# Reading a minibinder's interface with a flavin reductase

A tyrosine near the C-terminus of this flavin reductase from Actinomycetes offered a large aromatic surface at one edge of the binding site. The rest of the site ran across target strands rich in valine, leucine and isoleucine, bordered by polar loops.

Target sequence: MKRLPSGVTILTTHRDGADHAMTADSFVSVSLDPVLVLVCIQRTSRFCEAVLTTRLFGVSVLAGDQEDLSRWFATPGRPLAGQLDQTPHSRGAHTGAALLDGALAHVECRVSEVHAAGDHVIVVAEVLAQSWEQEPTSALVHYLGRYGTIS

Starting minibinder, 63 residues: MRFRLFRIKINDNPYFLVIVDDDDDGEDFDDPLHAFLFPKNEDIKNEEDALEAAEELAEELLS

Predicted starting complex, target first:
Amino acid sequence: MKRLPSGVTILTTHRDGADHAMTADSFVSVSLDPVLVLVCIQRTSRFCEAVLTTRLFGVSVLAGDQEDLSRWFATPGRPLAGQLDQTPHSRGAHTGAALLDGALAHVECRVSEVHAAGDHVIVVAEVLAQSWEQEPTSALVHYLGRYGTIS
Amino acid sequence: MRFRLFRIKINDNPYFLVIVDDDDDGEDFDDPLHAFLFPKNEDIKNEEDALEAAEELAEELLS
Repeated sequence: MKRLPSGVTILTTHRDGADHAMTADSFVSVSLDPVLVLVCIQRTSRFCEAVLTTRLFGVSVLAGDQEDLSRWFATPGRPLAGQLDQTPHSRGAHTGAALLDGALAHVECRVSEVHAAGDHVIVVAEVLAQSWEQEPTSALVHYLGRYGTIS
Repeated sequence: MRFRLFRIKINDNPYFLVIVDDDDDGEDFDDPLHAFLFPKNEDIKNEEDALEAAEELAEELLS
């Protein structure tokens, strides 16, 4: 598996007929054999409760032209119902999670380990499936309130 | 910026996880942090090495 770059991602999980989604820029590769990844998720978020219940999630690695998606799924107070209605997506075959159209990559994950980290949990996950855009344009990067791109 | 370090084991292998956030309250995100993960090895032997590596990578992201 390719080493996943540090960038902006949208995490998704499907629970009880509803899609939960949130922006994360803490998604990192842990291991290439076995293939493991890690994210840090705020303990009190709706997404945290949902993903720890389903133990399955999707990851969409955002392209440089997807800043608006990053901002939307990071907005506090966004409604749970319908938050993906205007975001084109497909369904992950292994997880049922939404995988966002236009992303540079899609990853489907199963939660393996959960570690306490104060106001966050550290989620370590096994990669069940992945796909990468063959001719990617640019990757979206966000760091401490600043957006940029990497080609 | 705040750098917070955690020592964790994943599949019995030791790592340093460095979480970076902005200690200002002006963030737009529900989860306004960034994470750097380092295997404990010859290049990253201790917490000081991990923090130095994280600081260097954070500066690269800002440049």

All structures and binding outcomes here were computed, not measured.

In the starting model, that tyrosine, Y143, lay against the binder's H34, L61 and L62, while the binder's strands covered the target's V30, L38, I122 and V124. A script made each variant from the working design, meaning the best one so far, and each was compared with that design.

## The loop beside the target's A74 and P76

With F29E in the binder, predicted binding improved. F29 had rested against the target's A74, H142 and Y147, whereas E29 only grazed A74 and P76. The binder's I19 left the target's C40, but its L33 gained a backbone hydrogen bond with the target's S26, and its H34 bonded to the backbone of the target's H142. Removing the ring may have let the neighbouring segment settle differently. F29E was carried forward.

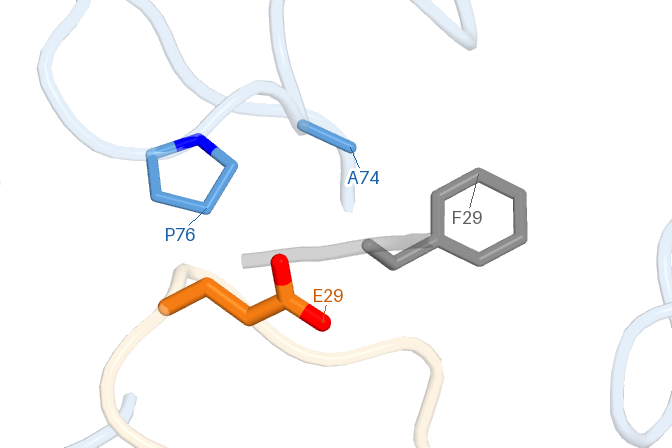
F29E near the target's A74 and P76, with the old binder laid onto the new pose, the old side chain gray, the new one orange and target residues blue. The close-ups each come from a single predicted structure, whose polar contacts are dashed; the description keeps to bonds found in a majority of the models.

E29K+A58I rendered the binder far less potent at binding in the prediction. K29 brushed the target's A74 and P76 just as glutamate had. In the binder's helix, A58 had lightly touched the target's Y143, and I58 found no lasting contact. The binder's I19 regained the target's C40, while its I8 lost the target's H115. The larger isoleucine may have disturbed the helix's packing, but the two replacements were not separated.

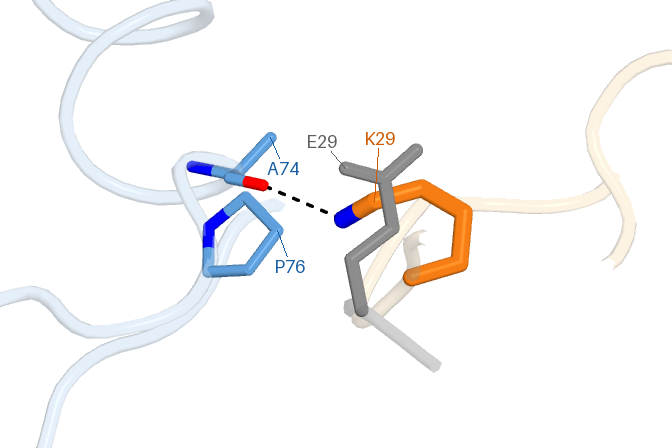
E29K beside the target's A74 and P76.

## The second strand and the loop after it

What Y15K+L17F did to predicted binding was reduce it sharply, leaving no reliable placement for the binder. Its Y15 had covered the target's V30, and its L17 had met the target's L38 and I122. A charge beside valine and a ring in a leucine's space were both plausible problems, and either could have been responsible.

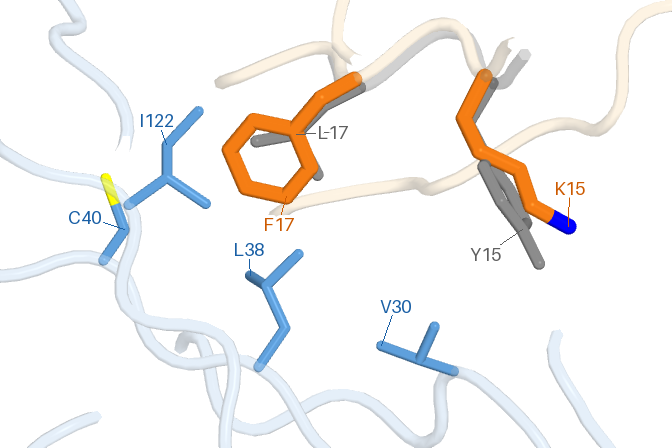
Y15K+L17F with the target's V30, L38, C40 and I122.

With D22P, the modelled binder held the target much less firmly. Its D22 had only skimmed the target's L144, and P22 made no consistent contact. So small a loss did not explain the result. Proline restricts the backbone and lacks an amide hydrogen, so it may have distorted this binder loop.

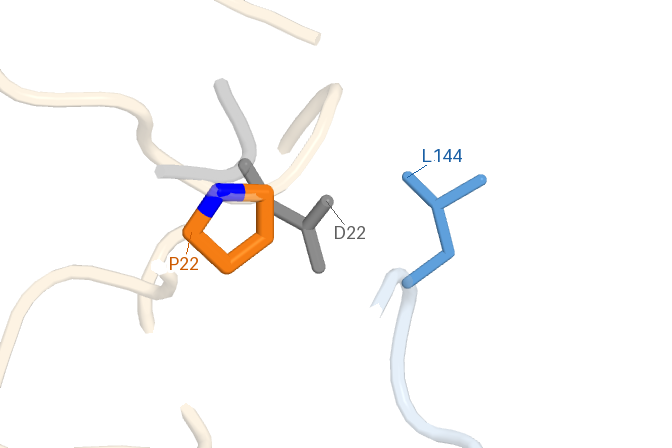
D22P near the target's L144.

V20T+D31E was predicted to be a poorer binder than the working design. The binder's V20 lost its light touch on the target's Y143, and E31 did not keep the hydrogen bond from D31 to the target's H120. The binder's P32 reached the target's D25, while its L33 left the target's C40. Even conservative replacements alter polarity or reach, though neither could be blamed alone.

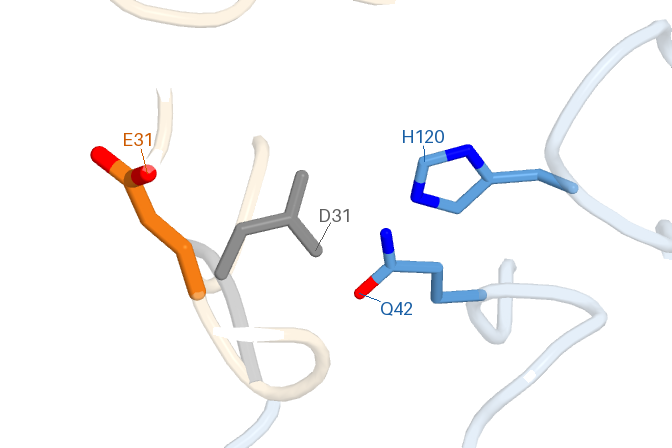
D31E with the target's Q42 and H120.

## The first strand and the neighbouring loops

For F6W, the computed verdict was that binding worsened. The binder's F6 had lain on the target's A117, and tryptophan extended that contact to G118. The binder's I19 and D22 also gained contact with the target's C40 and L144, respectively, but its I8 lost H115 and its L33 lost C40. The larger ring may have been accommodated at the expense of the fit elsewhere.

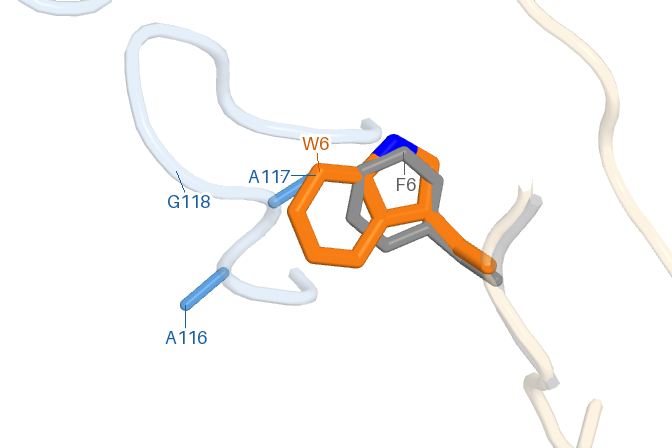
F6W against the target's A116, A117 and G118.

E29D+A35G left the binder far less potent in the prediction, with no trustworthy pose. Its E29 had been marginal at the target's A74 and P76, while its A35, in the third strand, had sat against the target's S26. Glycine removes that methyl group and tends to destabilize strands, making it a reasonable suspect, although the shorter acid at position 29 could also have contributed.

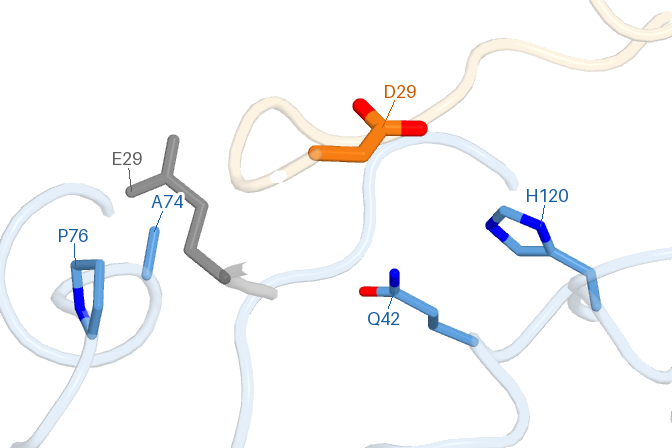
E29D near the target's Q42, A74, P76 and H120, with the variant laid onto the earlier design's pose.

I10R+D22M greatly reduced predicted binding, and the complex could not be modelled with confidence. The binder's I10 had fitted against the target's V30 and V124, nonpolar side chains that could do nothing to offset an arginine's charge. That mismatch seemed a likelier cause than altering the binder's D22, which just reached the target's L144, but the pair left this unproven.

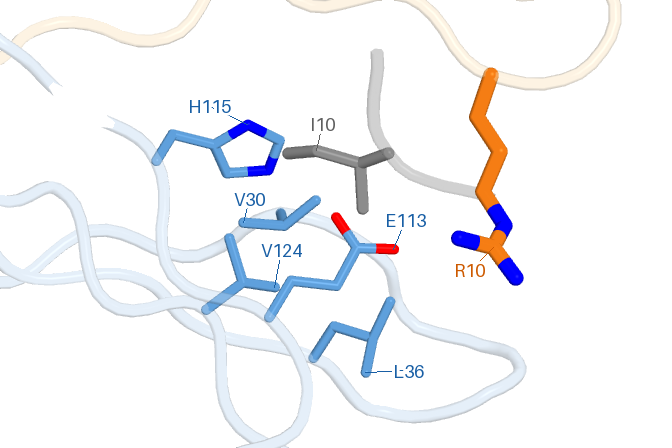
I10R among the target's V30, L36, E113, H115 and V124, with the variant laid onto the earlier design's pose.

With N11R, the binder was predicted to hold the target less firmly. Its N11 had made a backbone hydrogen bond to the target's E113. Arginine lay against the target's L36 instead, forming no salt bridge with that glutamate. New contacts appeared with the target's C40, P76 and T23, but the binder's I8, Y15 and L17 lost the target's H115, V30 and L38, respectively. Changing this loop apparently loosened the strands on both sides.

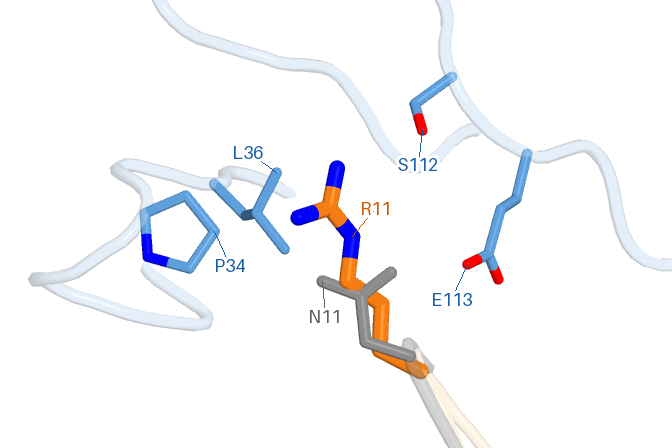
N11R with the target's P34, L36, S112 and E113.

## The third strand and the acidic loop before it

L33Q was likely a poorer binder than the working design, according to the model. The binder's L33 had combined a backbone hydrogen bond to the target's S26 with packing against C40 and H120. Glutamine made only glancing contact with the target's D25, S26 and H120. Gains at the target's C40 and L144, by the binder's I19 and D22, did not compensate. The polar amide probably suited this spot less well than leucine.

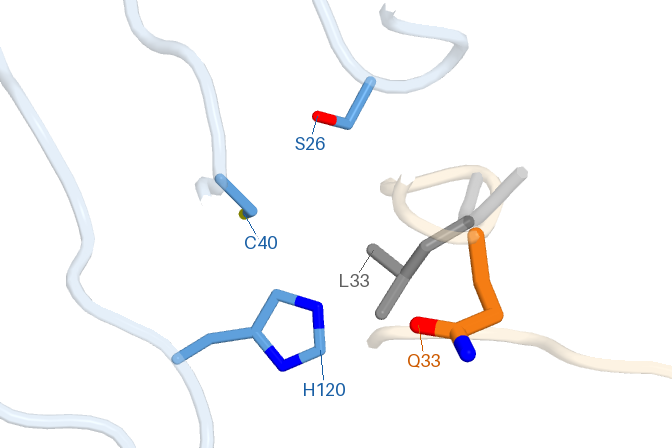
L33Q beside the target's S26, C40 and H120.

For D30Y, the verdict was that predicted binding stayed about steady. The binder's D30 had formed a salt bridge with the target's R78, whereas tyrosine leaned on the target's A74. The ring's broad surface may have made up for the lost charge pair. The working design kept D30.

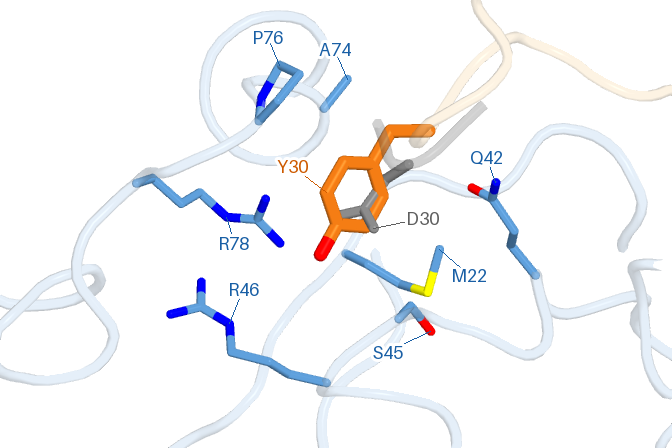
D30Y among the target's M22, Q42, S45, A74, P76 and R78.

I8F+L37W made the binder far less potent by prediction, and no dependable pose emerged. The binder's I8 had contacted the target's H115 and I122, and its L37 the target's V30 and L38. Both replacements stayed hydrophobic but added bulky, rigid rings. One or both may have overfilled the space between the partners' strands.

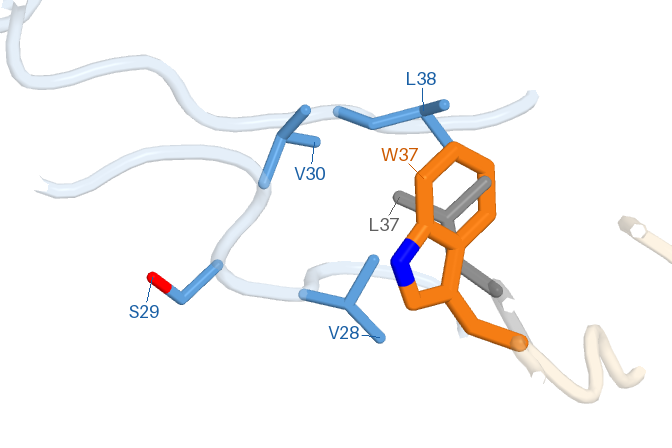
L37W with the target's V28, S29, V30 and L38.

What D30N did to computed binding was reduce it greatly. Like tyrosine, asparagine gave up the salt bridge to the target's R78 and settled against A74. Losing the charge therefore could not be the whole explanation. The small amide may have offered too little compensating surface, but the contacts did not account for the size of the difference.

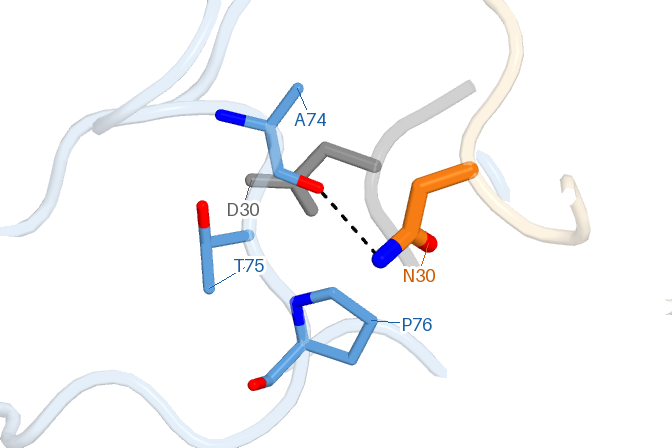
D30N near the target's A74, T75 and P76, with the old binder laid onto the new pose.

## The nonpolar centre and the helix end

With L17V+E29K, the modelled binder held the target more firmly. V17 kept the target's I122 but no longer reached L38, and K29 shifted from the target's A74 and P76 to brush D25 and Q42. The binder's L33 lost its links to the target's S26, C40 and H120. In exchange, the binder's I19 met the target's C40, its V20 met L144, and its D30 formed a backbone hydrogen bond with Q42.

Valine is compact and favors strands, so it may have allowed this reseating, though neither replacement was tested alone. The result also showed that K29 could be tolerated, pointing toward A58I in the earlier pair. Both L17V and E29K were carried forward.

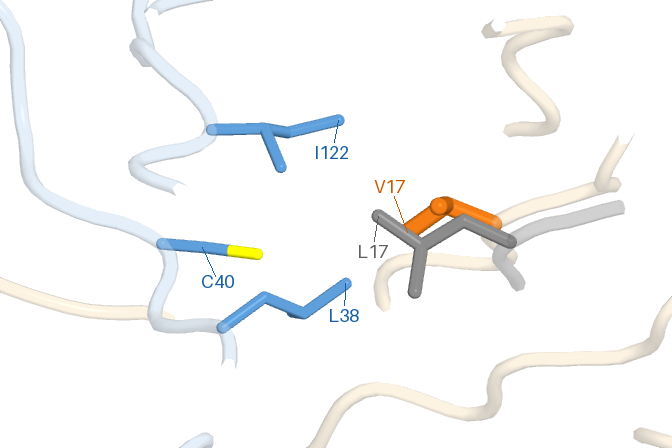
L17V with the target's L38, C40 and I122.

I8K was likely a far poorer binder, as the prediction gave no credible pose. The binder's I8 had nestled against the target's H115 and I122. Lysine replaced a branched hydrocarbon with a flexible, charged chain that would be costly to bury. This single replacement suggested that position 8 needed a snug nonpolar side chain.

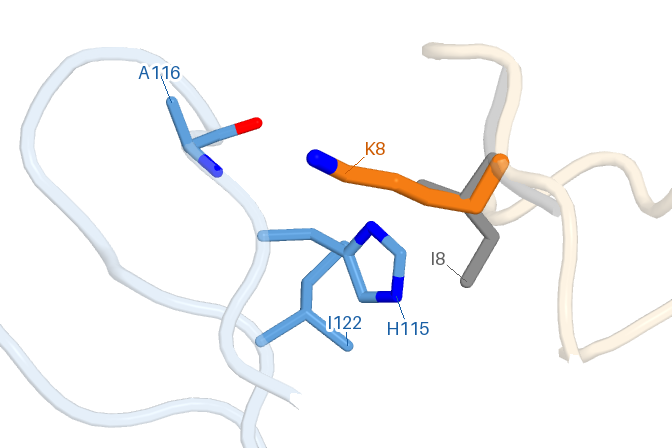
I8K near the target's H115, A116 and I122, with the variant laid onto the earlier design's pose.

The computed verdict on L62P was that binding worsened. At the end of the binder's helix, L62 had touched the target's L144 and made a backbone hydrogen bond to R146. Proline kept neither, and the pose shifted. Contacts formed with the target's T23, D25 and S26, while the binder's Y15, V20 and D30 lost the target's V30, L144 and M22, respectively. Proline probably disrupted the helix end as well as removing the leucine's surface.

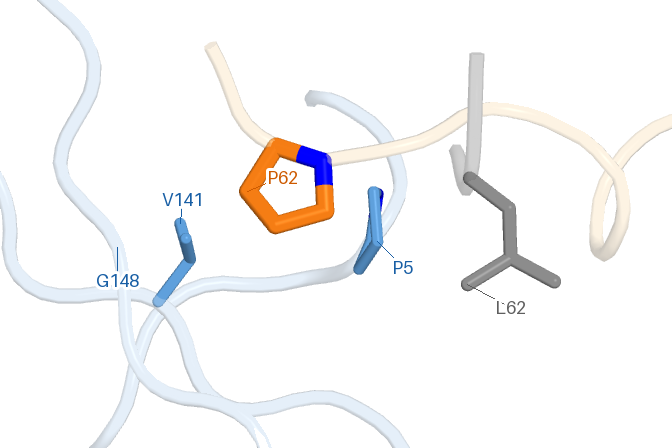
L62P with the target's P5, V141 and G148, the old binder laid onto the new pose.

L37R rendered the binder much less potent in the prediction. Arginine retained leucine's contacts with the target's V30 and L38 and added a hydrogen bond to the backbone of the target's S29. The binder's L62 gained the target's Y143 but lost its bond to R146, its V20 left L144, and its D30 lost the salt bridge to R78. The new hydrogen bond probably could not pay for fitting a long, charged side chain into a nonpolar patch.

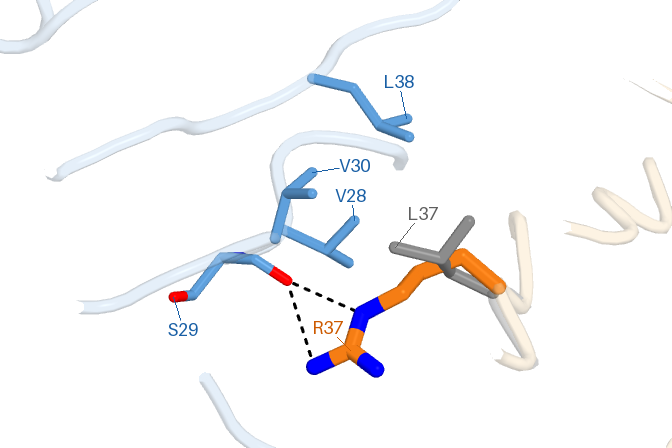
L37R against the target's V28, S29, V30 and L38.

## What the target wanted from a binder

The best design overall differed from the start by L17V+F29K. Its interface was modelled with confidence, and it was predicted to bind far better than the starting design.

Final sequence: MRFRLFRIKINDNPYFVVIVDDDDDGEDKDDPLHAFLFPKNEDIKNEEDALEAAEELAEELLS

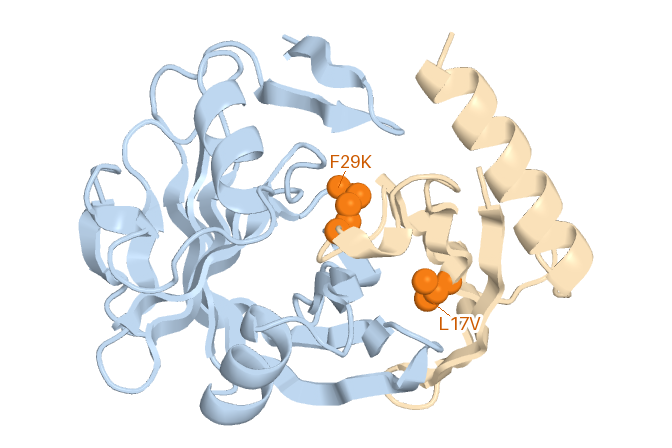
The whole final complex, with the target pale blue, the binder pale orange and the side chains that differ from the start shown as orange spheres.

The predictions favored moderately sized aliphatic side chains at the centre: binder I8 against the target's H115 and I122, I10 against V30 and V124, V17 against I122, and L37 against V30 and L38. They disfavored positive charge at binder positions 8 and 37. Evidence against arginine at 10, or rings at 8, 17 and 37, came only from paired replacements.

Around that centre, the predictions favored keeping the binder's F6 on the target's A117, Y15 on V30, N11 by E113, and L62 beside L144 and R146, along with leucine over glutamine at 33. The binder's H34 and L61 covered the target's Y143, and its R4 paired with the target's D119, though none was varied. Binder position 30 took aspartate, paired with the target's R78, or in the earlier pose tyrosine, but not asparagine. Position 29 accepted either charge and needed no ring. Proline at 22 or 62 was best avoided, as were longer side chains that gained a local contact while loosening the fit elsewhere.